# An antibody Fv against a bacterial NAD(P)H quinone dehydrogenase

A tryptophan on a helix is the landmark of this site on a bacterial NAD(P)H dehydrogenase (quinone). The binder is an antibody Fv whose VH loops gather around that ring, while its VL loops lie along another helix and nearby strands. Nothing here was measured: the structures and effects all come from computational prediction.

Target: MADTLKIVGISGSLRKDSYNTALLWAAAGLMPDGVEFNIILLHDIPLFNEDVEQHGFPSSVQHLRQAISEADAVLIATPEYNYSIPGVLKNALDWASRPGSAGEMPLSGKPLGIIGASVGAYGTARGQHHLRQVTVNTNMHPLNKPEVMITFADKKFSDGQLHDEPTRKVVRNHLEALVAWTKRLSQ

Starting binder: VH: QVQLVQSGAEVKKPGASVKVSCKASGYDFTDYAINWVRQAPGQGLEWMGWILPRYGVANYAQKVQGRVTMTADTSTSTAYMDLRSLRSDDTAVYYCARTSSFGFYYDEDGFSVWGQGTTVTVSS VL: DIVMTQTPLSLSVTPGQPASISCKSSQSFVGSLGYLYLYWYLQKPGQPPQLLIYEGSNRASGVPDRFSGSGSGTDFTLKISRVEAEDVGIYYCMQERFQRFTFGQGTKVEIK

Numbering is sequential along each chain. Binder residues are marked VH or VL; the others belong to the target. Each mutant is made from, and compared with, the best design so far, called the template.

## The target's His43 loop and His63 helix

Mutant 1. VH Phe104, in CDR-H3, packs on target Lys16, Leu41 and His43. Is binding gained or reduced with VH Phe104→Arg?

Prediction: Gained, and this becomes the template. The arginine packs on His43 and forms a salt bridge with Asp44, while VH Asp28 pairs with Lys16. A long, positive side chain probably suits the neighbouring ring and acid.

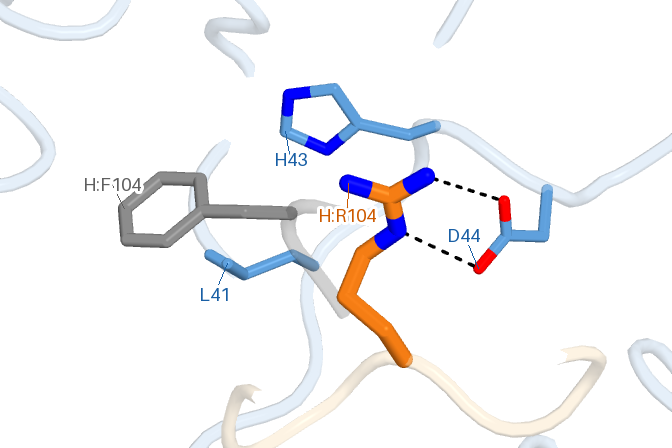
VH Phe104→Arg by target Leu41, His43 and Asp44, with the old binder overlaid on the new pose (old side chain gray, new orange, target blue). Only one of the repeated predictions is pictured each time, with dashes for its possible hydrogen bonds; the text counts only contacts that most of the models share.

Mutant 2. VL Leu36, in CDR-L1, rests on target His63. Would VL Leu36→Thr strengthen the grip?

Prediction: No, binding stays roughly where it was. Threonine makes no lasting contact. VL Val30 loses its backbone hydrogen bonds, but new ones from VL Ser32 and Leu33 may compensate.

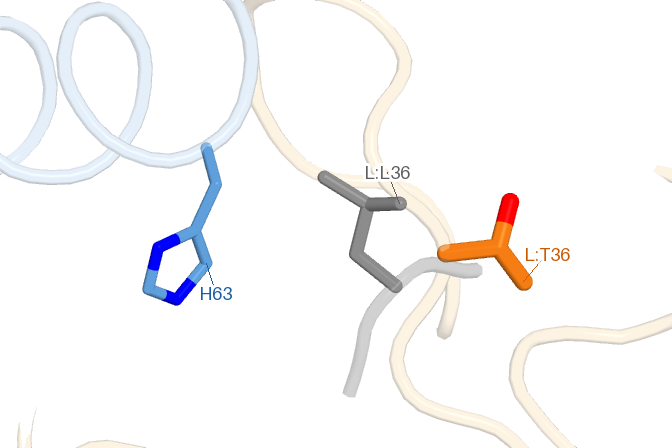
VL Leu36→Thr by target His63.

Mutant 3. VL Tyr37 lies against target Gln66. What is your best estimate: does VL Tyr37→Asn strengthen, weaken or preserve binding?

Prediction: Preserves it, by this estimate. Asparagine has no steady partner, but new packing by VL Leu33 on Arg65 and Glu104, and VL Tyr35 on His63, may offset that.

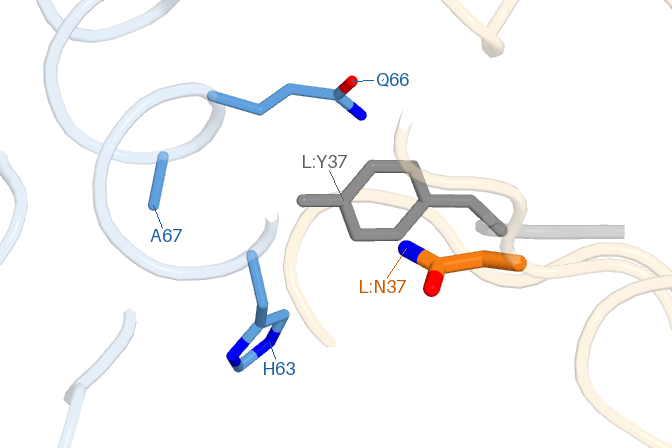
VL Tyr37→Asn by target His63, Gln66 and Ala67.

## CDR-L3 and CDR-H3

Mutant 4. VL Phe98, in CDR-L3, touches target Lys6, Ile7, Glu36, Phe37, Asn38, Glu70 and Ala71. Would you classify binding with VL Phe98→Trp as increased, decreased or unchanged?

Prediction: Increased, giving a new template. Tryptophan keeps those contacts and adds a hydrogen bond to Glu70, although VL Val30 loses its backbone bonds. The larger ring likely covers this broad patch better.

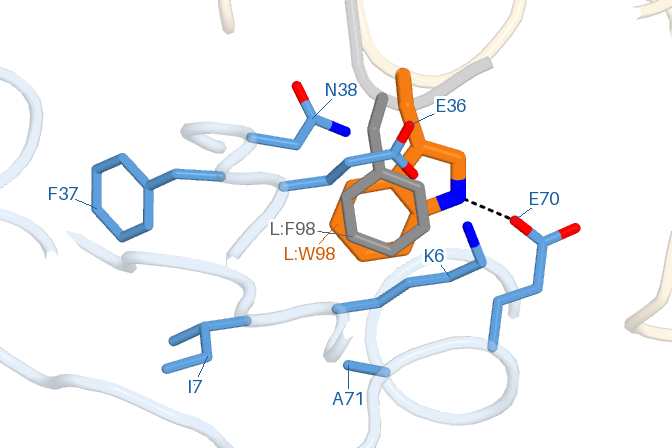
VL Phe98→Trp among target Lys6, Phe37, Asn38 and Glu70.

Mutant 5. VH Arg104 packs on target Leu41 and His43 and pairs with Asp44; VL Arg97 pairs with Glu70. Which binds more tightly, the template or a mutant with VH Arg104→Asn and VL Arg97→Lys?

Prediction: The template. Both replacements only graze the target, and both salt bridges disappear. Lost charge pairing is the likely cost, but its division between the substitutions is unknown.

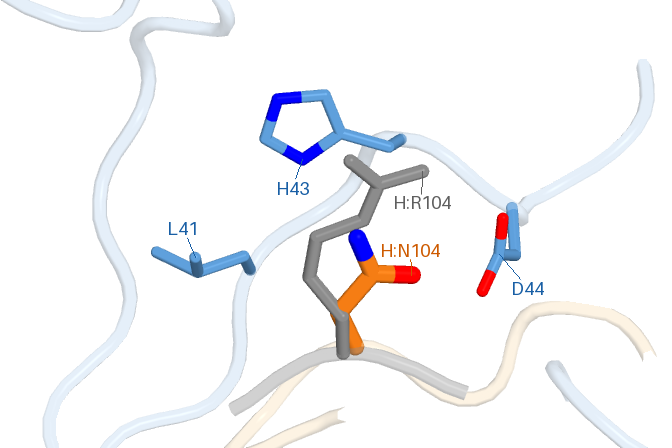
VH Arg104→Asn by target Leu41, His43 and Asp44.

Mutant 6. VH Gly103 makes a backbone-to-backbone hydrogen bond with target Leu41. Would VH Gly103→Leu be a gain or a loss?

Prediction: A loss. Leucine merely brushes Trp25, Leu41 and His43, the hydrogen bond goes, and VH Arg104 leaves His43. Glycine probably permits a close approach that a bulky side chain prevents.

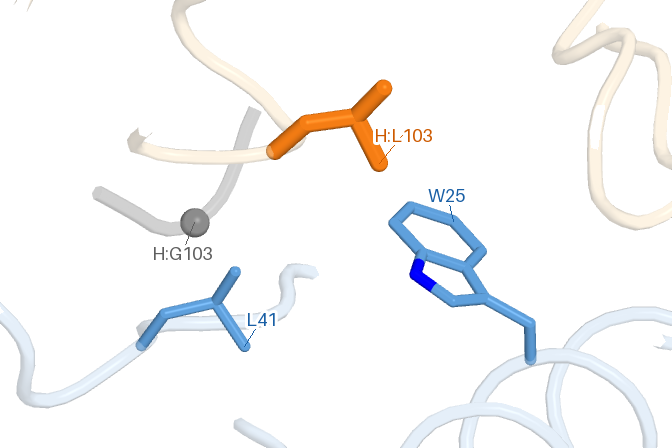
VH Gly103→Leu by target Trp25 and Leu41, with the old binder overlaid on the new pose.

## Target Trp25 and the helix from Ser59 to Glu70

Mutant 7. VH Leu52, in CDR-H2, packs on target Trp25, and VL Tyr37 on His63 and Gln66. Is binding gained or reduced with VH Leu52→Tyr plus VL Tyr37→Phe?

Prediction: Neither; it is essentially unchanged. The new tyrosine still meets Trp25, the phenylalanine keeps only His63, and VH Tyr105 and Tyr106 gain backbone bonds to Asp44. Opposing effects could be cancelling.

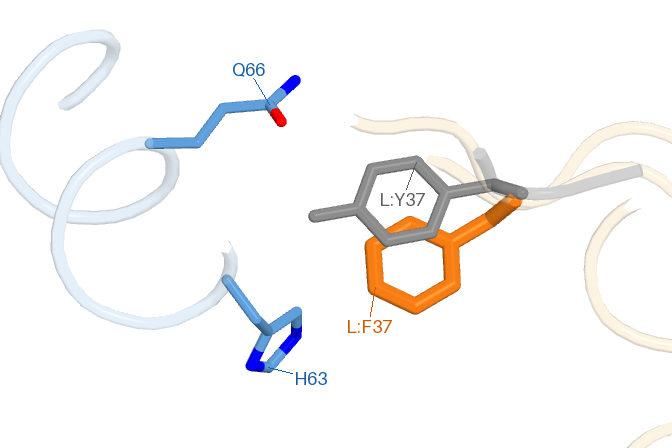
VL Tyr37→Phe by target His63 and Gln66.

Mutant 8. VL Val30 now has only glancing contact with target Gln66 and Glu70. Would VL Val30→Arg strengthen the grip?

Prediction: No, binding stays about level. Arginine packs on Glu70 and bonds to the backbone of Ser69 and Glu70, while its own backbone bonds to Gln66 and Glu70. These added contacts leave the flat outcome unexplained.

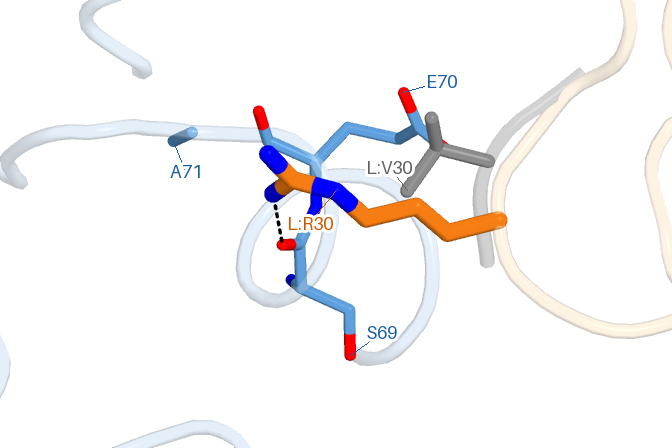
VL Val30→Arg by target Ser69, Glu70 and Ala71.

Mutant 9. Like VL Val30, VL Gly31 scarcely reaches target Gln66 and Glu70. Do you estimate that VL Val30→Ser with VL Gly31→Tyr strengthens, weakens or preserves binding?

Prediction: Strengthens, by this estimate, and both substitutions enter the template. Serine hydrogen-bonds to Ser69 and Glu70; tyrosine bonds to Ser69 and packs on it and Glu104. VL Glu55 also gains a bond to Ser59. Hydroxyls plausibly suit this polar helix end, though neither substitution is tested alone.

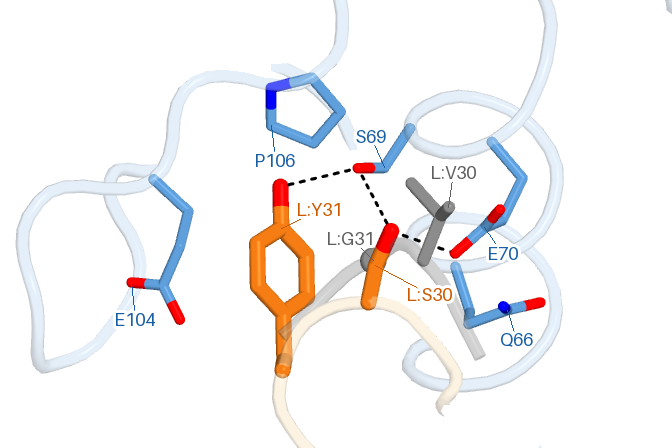
VL Val30→Ser and Gly31→Tyr by target Ser69, Glu70 and Glu104, with the old binder overlaid on the new pose.

Mutant 10. VL Glu55, in CDR-L2, hydrogen-bonds to target Ser59 and His63. Is binding with VL Glu55→Asp increased, decreased or unchanged?

Prediction: Decreased. Aspartate retains only His63, and the bonds from VL Ser30 to Ser69 and VL Tyr37 to Gln66 vanish. The charge is the same, so reach probably matters.

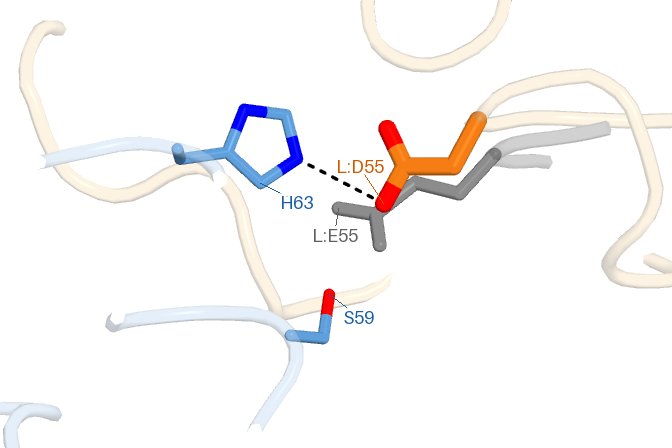
VL Glu55→Asp by target Ser59 and His63.

Mutant 11. VH Tyr105 packs on target His63, and VL Ser30 bonds to Ser69 and Glu70. Which binds more tightly, the template or VH Tyr105→Phe with VL Ser30→Ala?

Prediction: The template. Phenylalanine keeps His63 and adds Ile40 and a backbone bond to Asp44, whereas alanine retains only a backbone bond to Glu70. The missing serine hydroxyl is a plausible cause, but both substitutions may contribute.

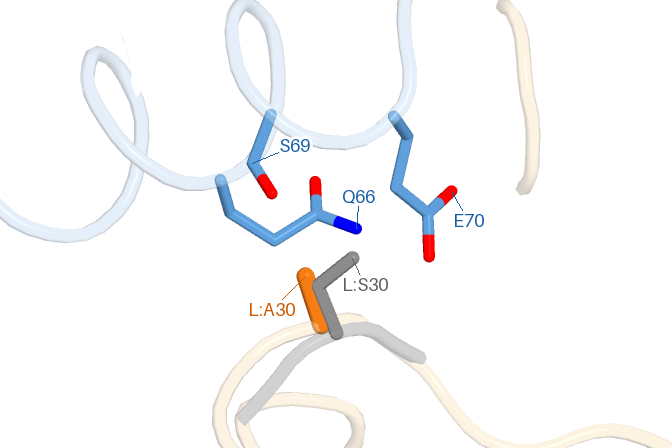
VL Ser30→Ala by target Gln66, Ser69 and Glu70.

Mutant 12. VL Leu36 now packs on target Gln62 and His63. On this template, would VL Leu36→Thr be a gain or a loss?

Prediction: A loss. Threonine again finds no steady contact, and VL Ser30 loses its bonds to Ser69 and Glu70. The substitution was neutral in mutant 2, so leucine may now support a loop arrangement that the earlier template lacked.

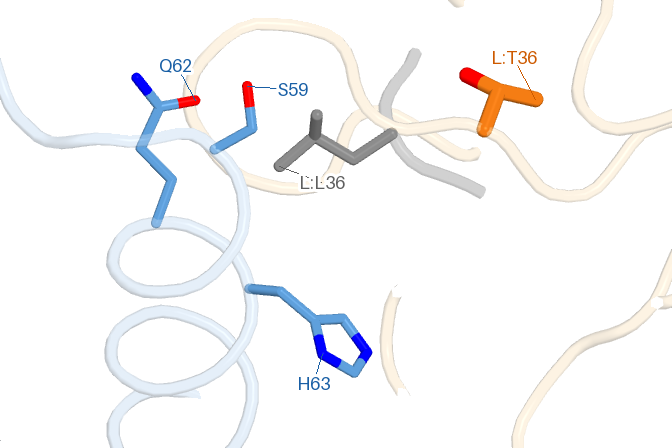
VL Leu36→Thr by target Ser59, Gln62 and His63.

Mutant 13. VH Tyr105 and VL Leu36 both touch target His63, and the leucine also touches Gln62. Is binding gained or reduced with VH Tyr105→Leu plus VL Leu36→Phe?

Prediction: Reduced. VH Leu105 packs on Ile40, Ile45, Ser60 and His63, but VL Phe36 has no lasting contact and the VL Ser30 bonds go. Disturbance of CDR-L1 may outweigh the added packing, though the two effects cannot be separated.

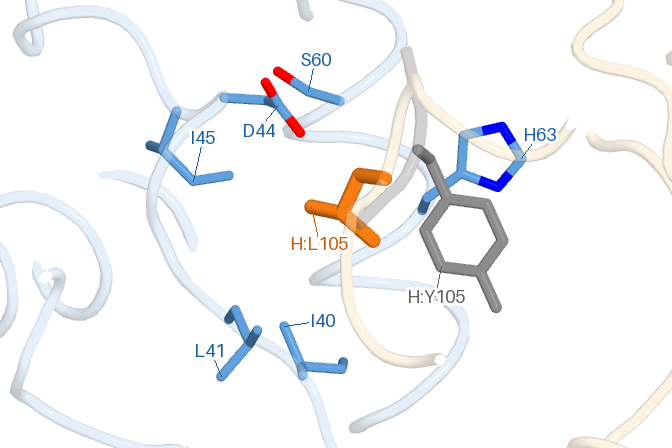
VH Tyr105→Leu by target Ile40, Ile45, Ser60 and His63.

Mutant 14. VL Tyr37 now both packs on and hydrogen-bonds to target His63 and Gln66. Would VL Tyr37→Phe alone strengthen the grip?

Prediction: No, it weakens the grip sharply. The ring still packs, but its hydrogen bonds disappear, as do those of VL Ser30. The hydroxyl seems to anchor this arrangement. In mutants 3 and 7, where replacement was tolerated, the template's tyrosine was only packing.

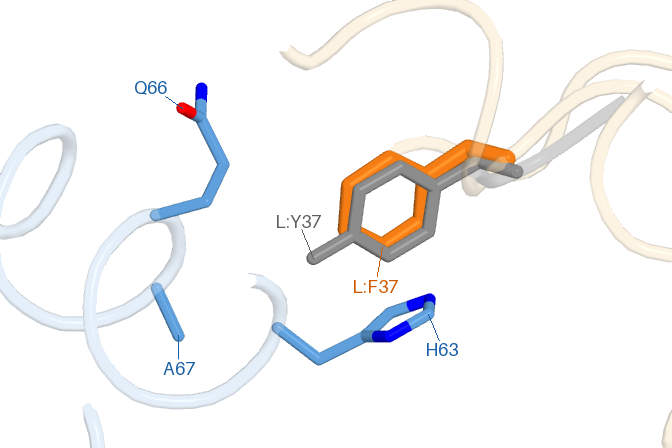
VL Tyr37→Phe by target His63, Gln66 and Ala67.

## Around target Thr21, Asp44 and Ser69

Mutant 15. VH Tyr55, in CDR-H2, packs on target Thr21, Ala22, Trp25 and Gly160. By your best estimate, does VH Tyr55→Asp strengthen, weaken or preserve binding?

Prediction: Weakens it greatly. The mutant cannot be placed reliably, so its contacts are unknown. A short, charged side chain is presumably a poor match for this largely nonpolar patch.

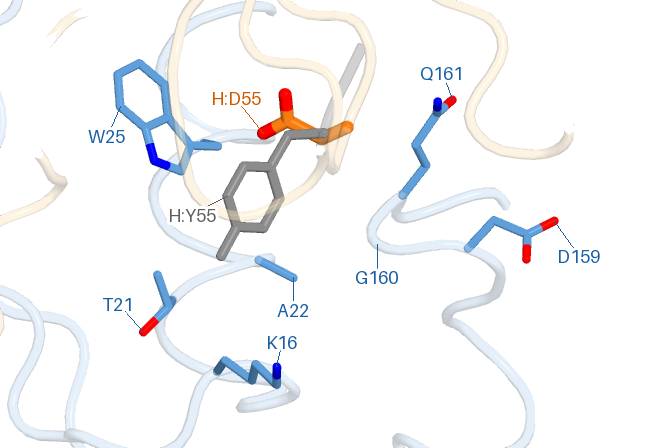
VH Tyr55→Asp by target Thr21, Ala22, Trp25 and Gly160, with the mutant overlaid on the template's pose.

Mutant 16. VH Arg104 contacts target Leu41, His43 and Asp44, while VL Ser30 bonds to Ser69 and Glu70. Is binding with VH Arg104→Asn plus VL Ser30→Tyr increased, decreased or unchanged?

Prediction: Decreased. Asparagine just skims Asp44, tyrosine packs on Ser69 and Glu70 without bonding, and VL Glu55 loses Ser59. Missing polar contacts at either site could be responsible.

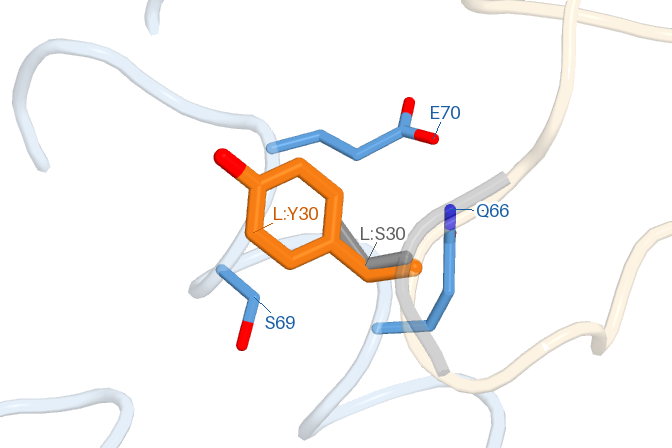
VL Ser30→Tyr by target Gln66, Ser69 and Glu70.

## The whole interface

The best design is mutant 9, carrying VH Phe104→Arg and VL Val30→Ser, Gly31→Tyr and Phe98→Trp. It is predicted to bind far better than the starting Fv, with a confidently modelled interface.

Final binder: VH: QVQLVQSGAEVKKPGASVKVSCKASGYDFTDYAINWVRQAPGQGLEWMGWILPRYGVANYAQKVQGRVTMTADTSTSTAYMDLRSLRSDDTAVYYCARTSSFGRYYDEDGFSVWGQGTTVTVSS VL: DIVMTQTPLSLSVTPGQPASISCKSSQSFSYSLGYLYLYWYLQKPGQPPQLLIYEGSNRASGVPDRFSGSGSGTDFTLKISRVEAEDVGIYYCMQERWQRFTFGQGTKVEIK

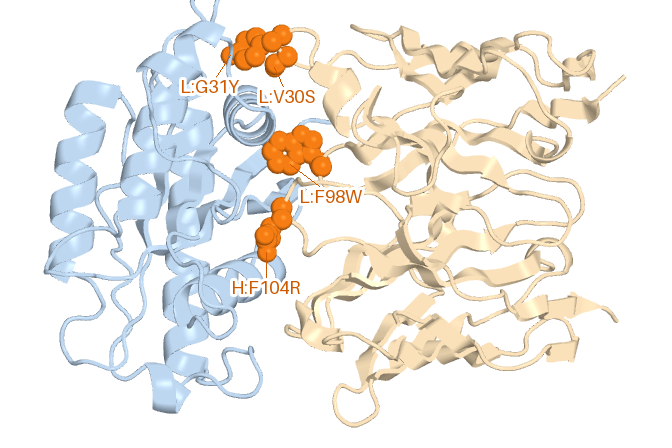
The final complex, with the target pale blue, the binder pale orange and side chains that differ from the start as orange spheres.

## What the predictions favor

Around target Trp25, the predictions favor nonpolar packing, with an aromatic ring at VH 55 rather than a short acid. At the His43 loop, they favor glycine at VH 103 for a close backbone approach and arginine at VH 104 to reach Asp44.

Across the strands by target Phe37, they favor tryptophan at VL 98. Its ring may matter more than its hydrogen bond to Glu70, which is absent from the final model. Arginine at VL 97 pairs with that same glutamate.

Along the target's Ser59 to Glu70 helix, they favor well-placed hydrogen bonds: serine and tyrosine together at VL 30 and 31, tyrosine at VL 37 and glutamate at VL 55, with leucine packing at VL 36. Once this network is present, avoid removing its hydroxyls, shortening the glutamate or replacing the leucine with threonine, even where an earlier template tolerated the change.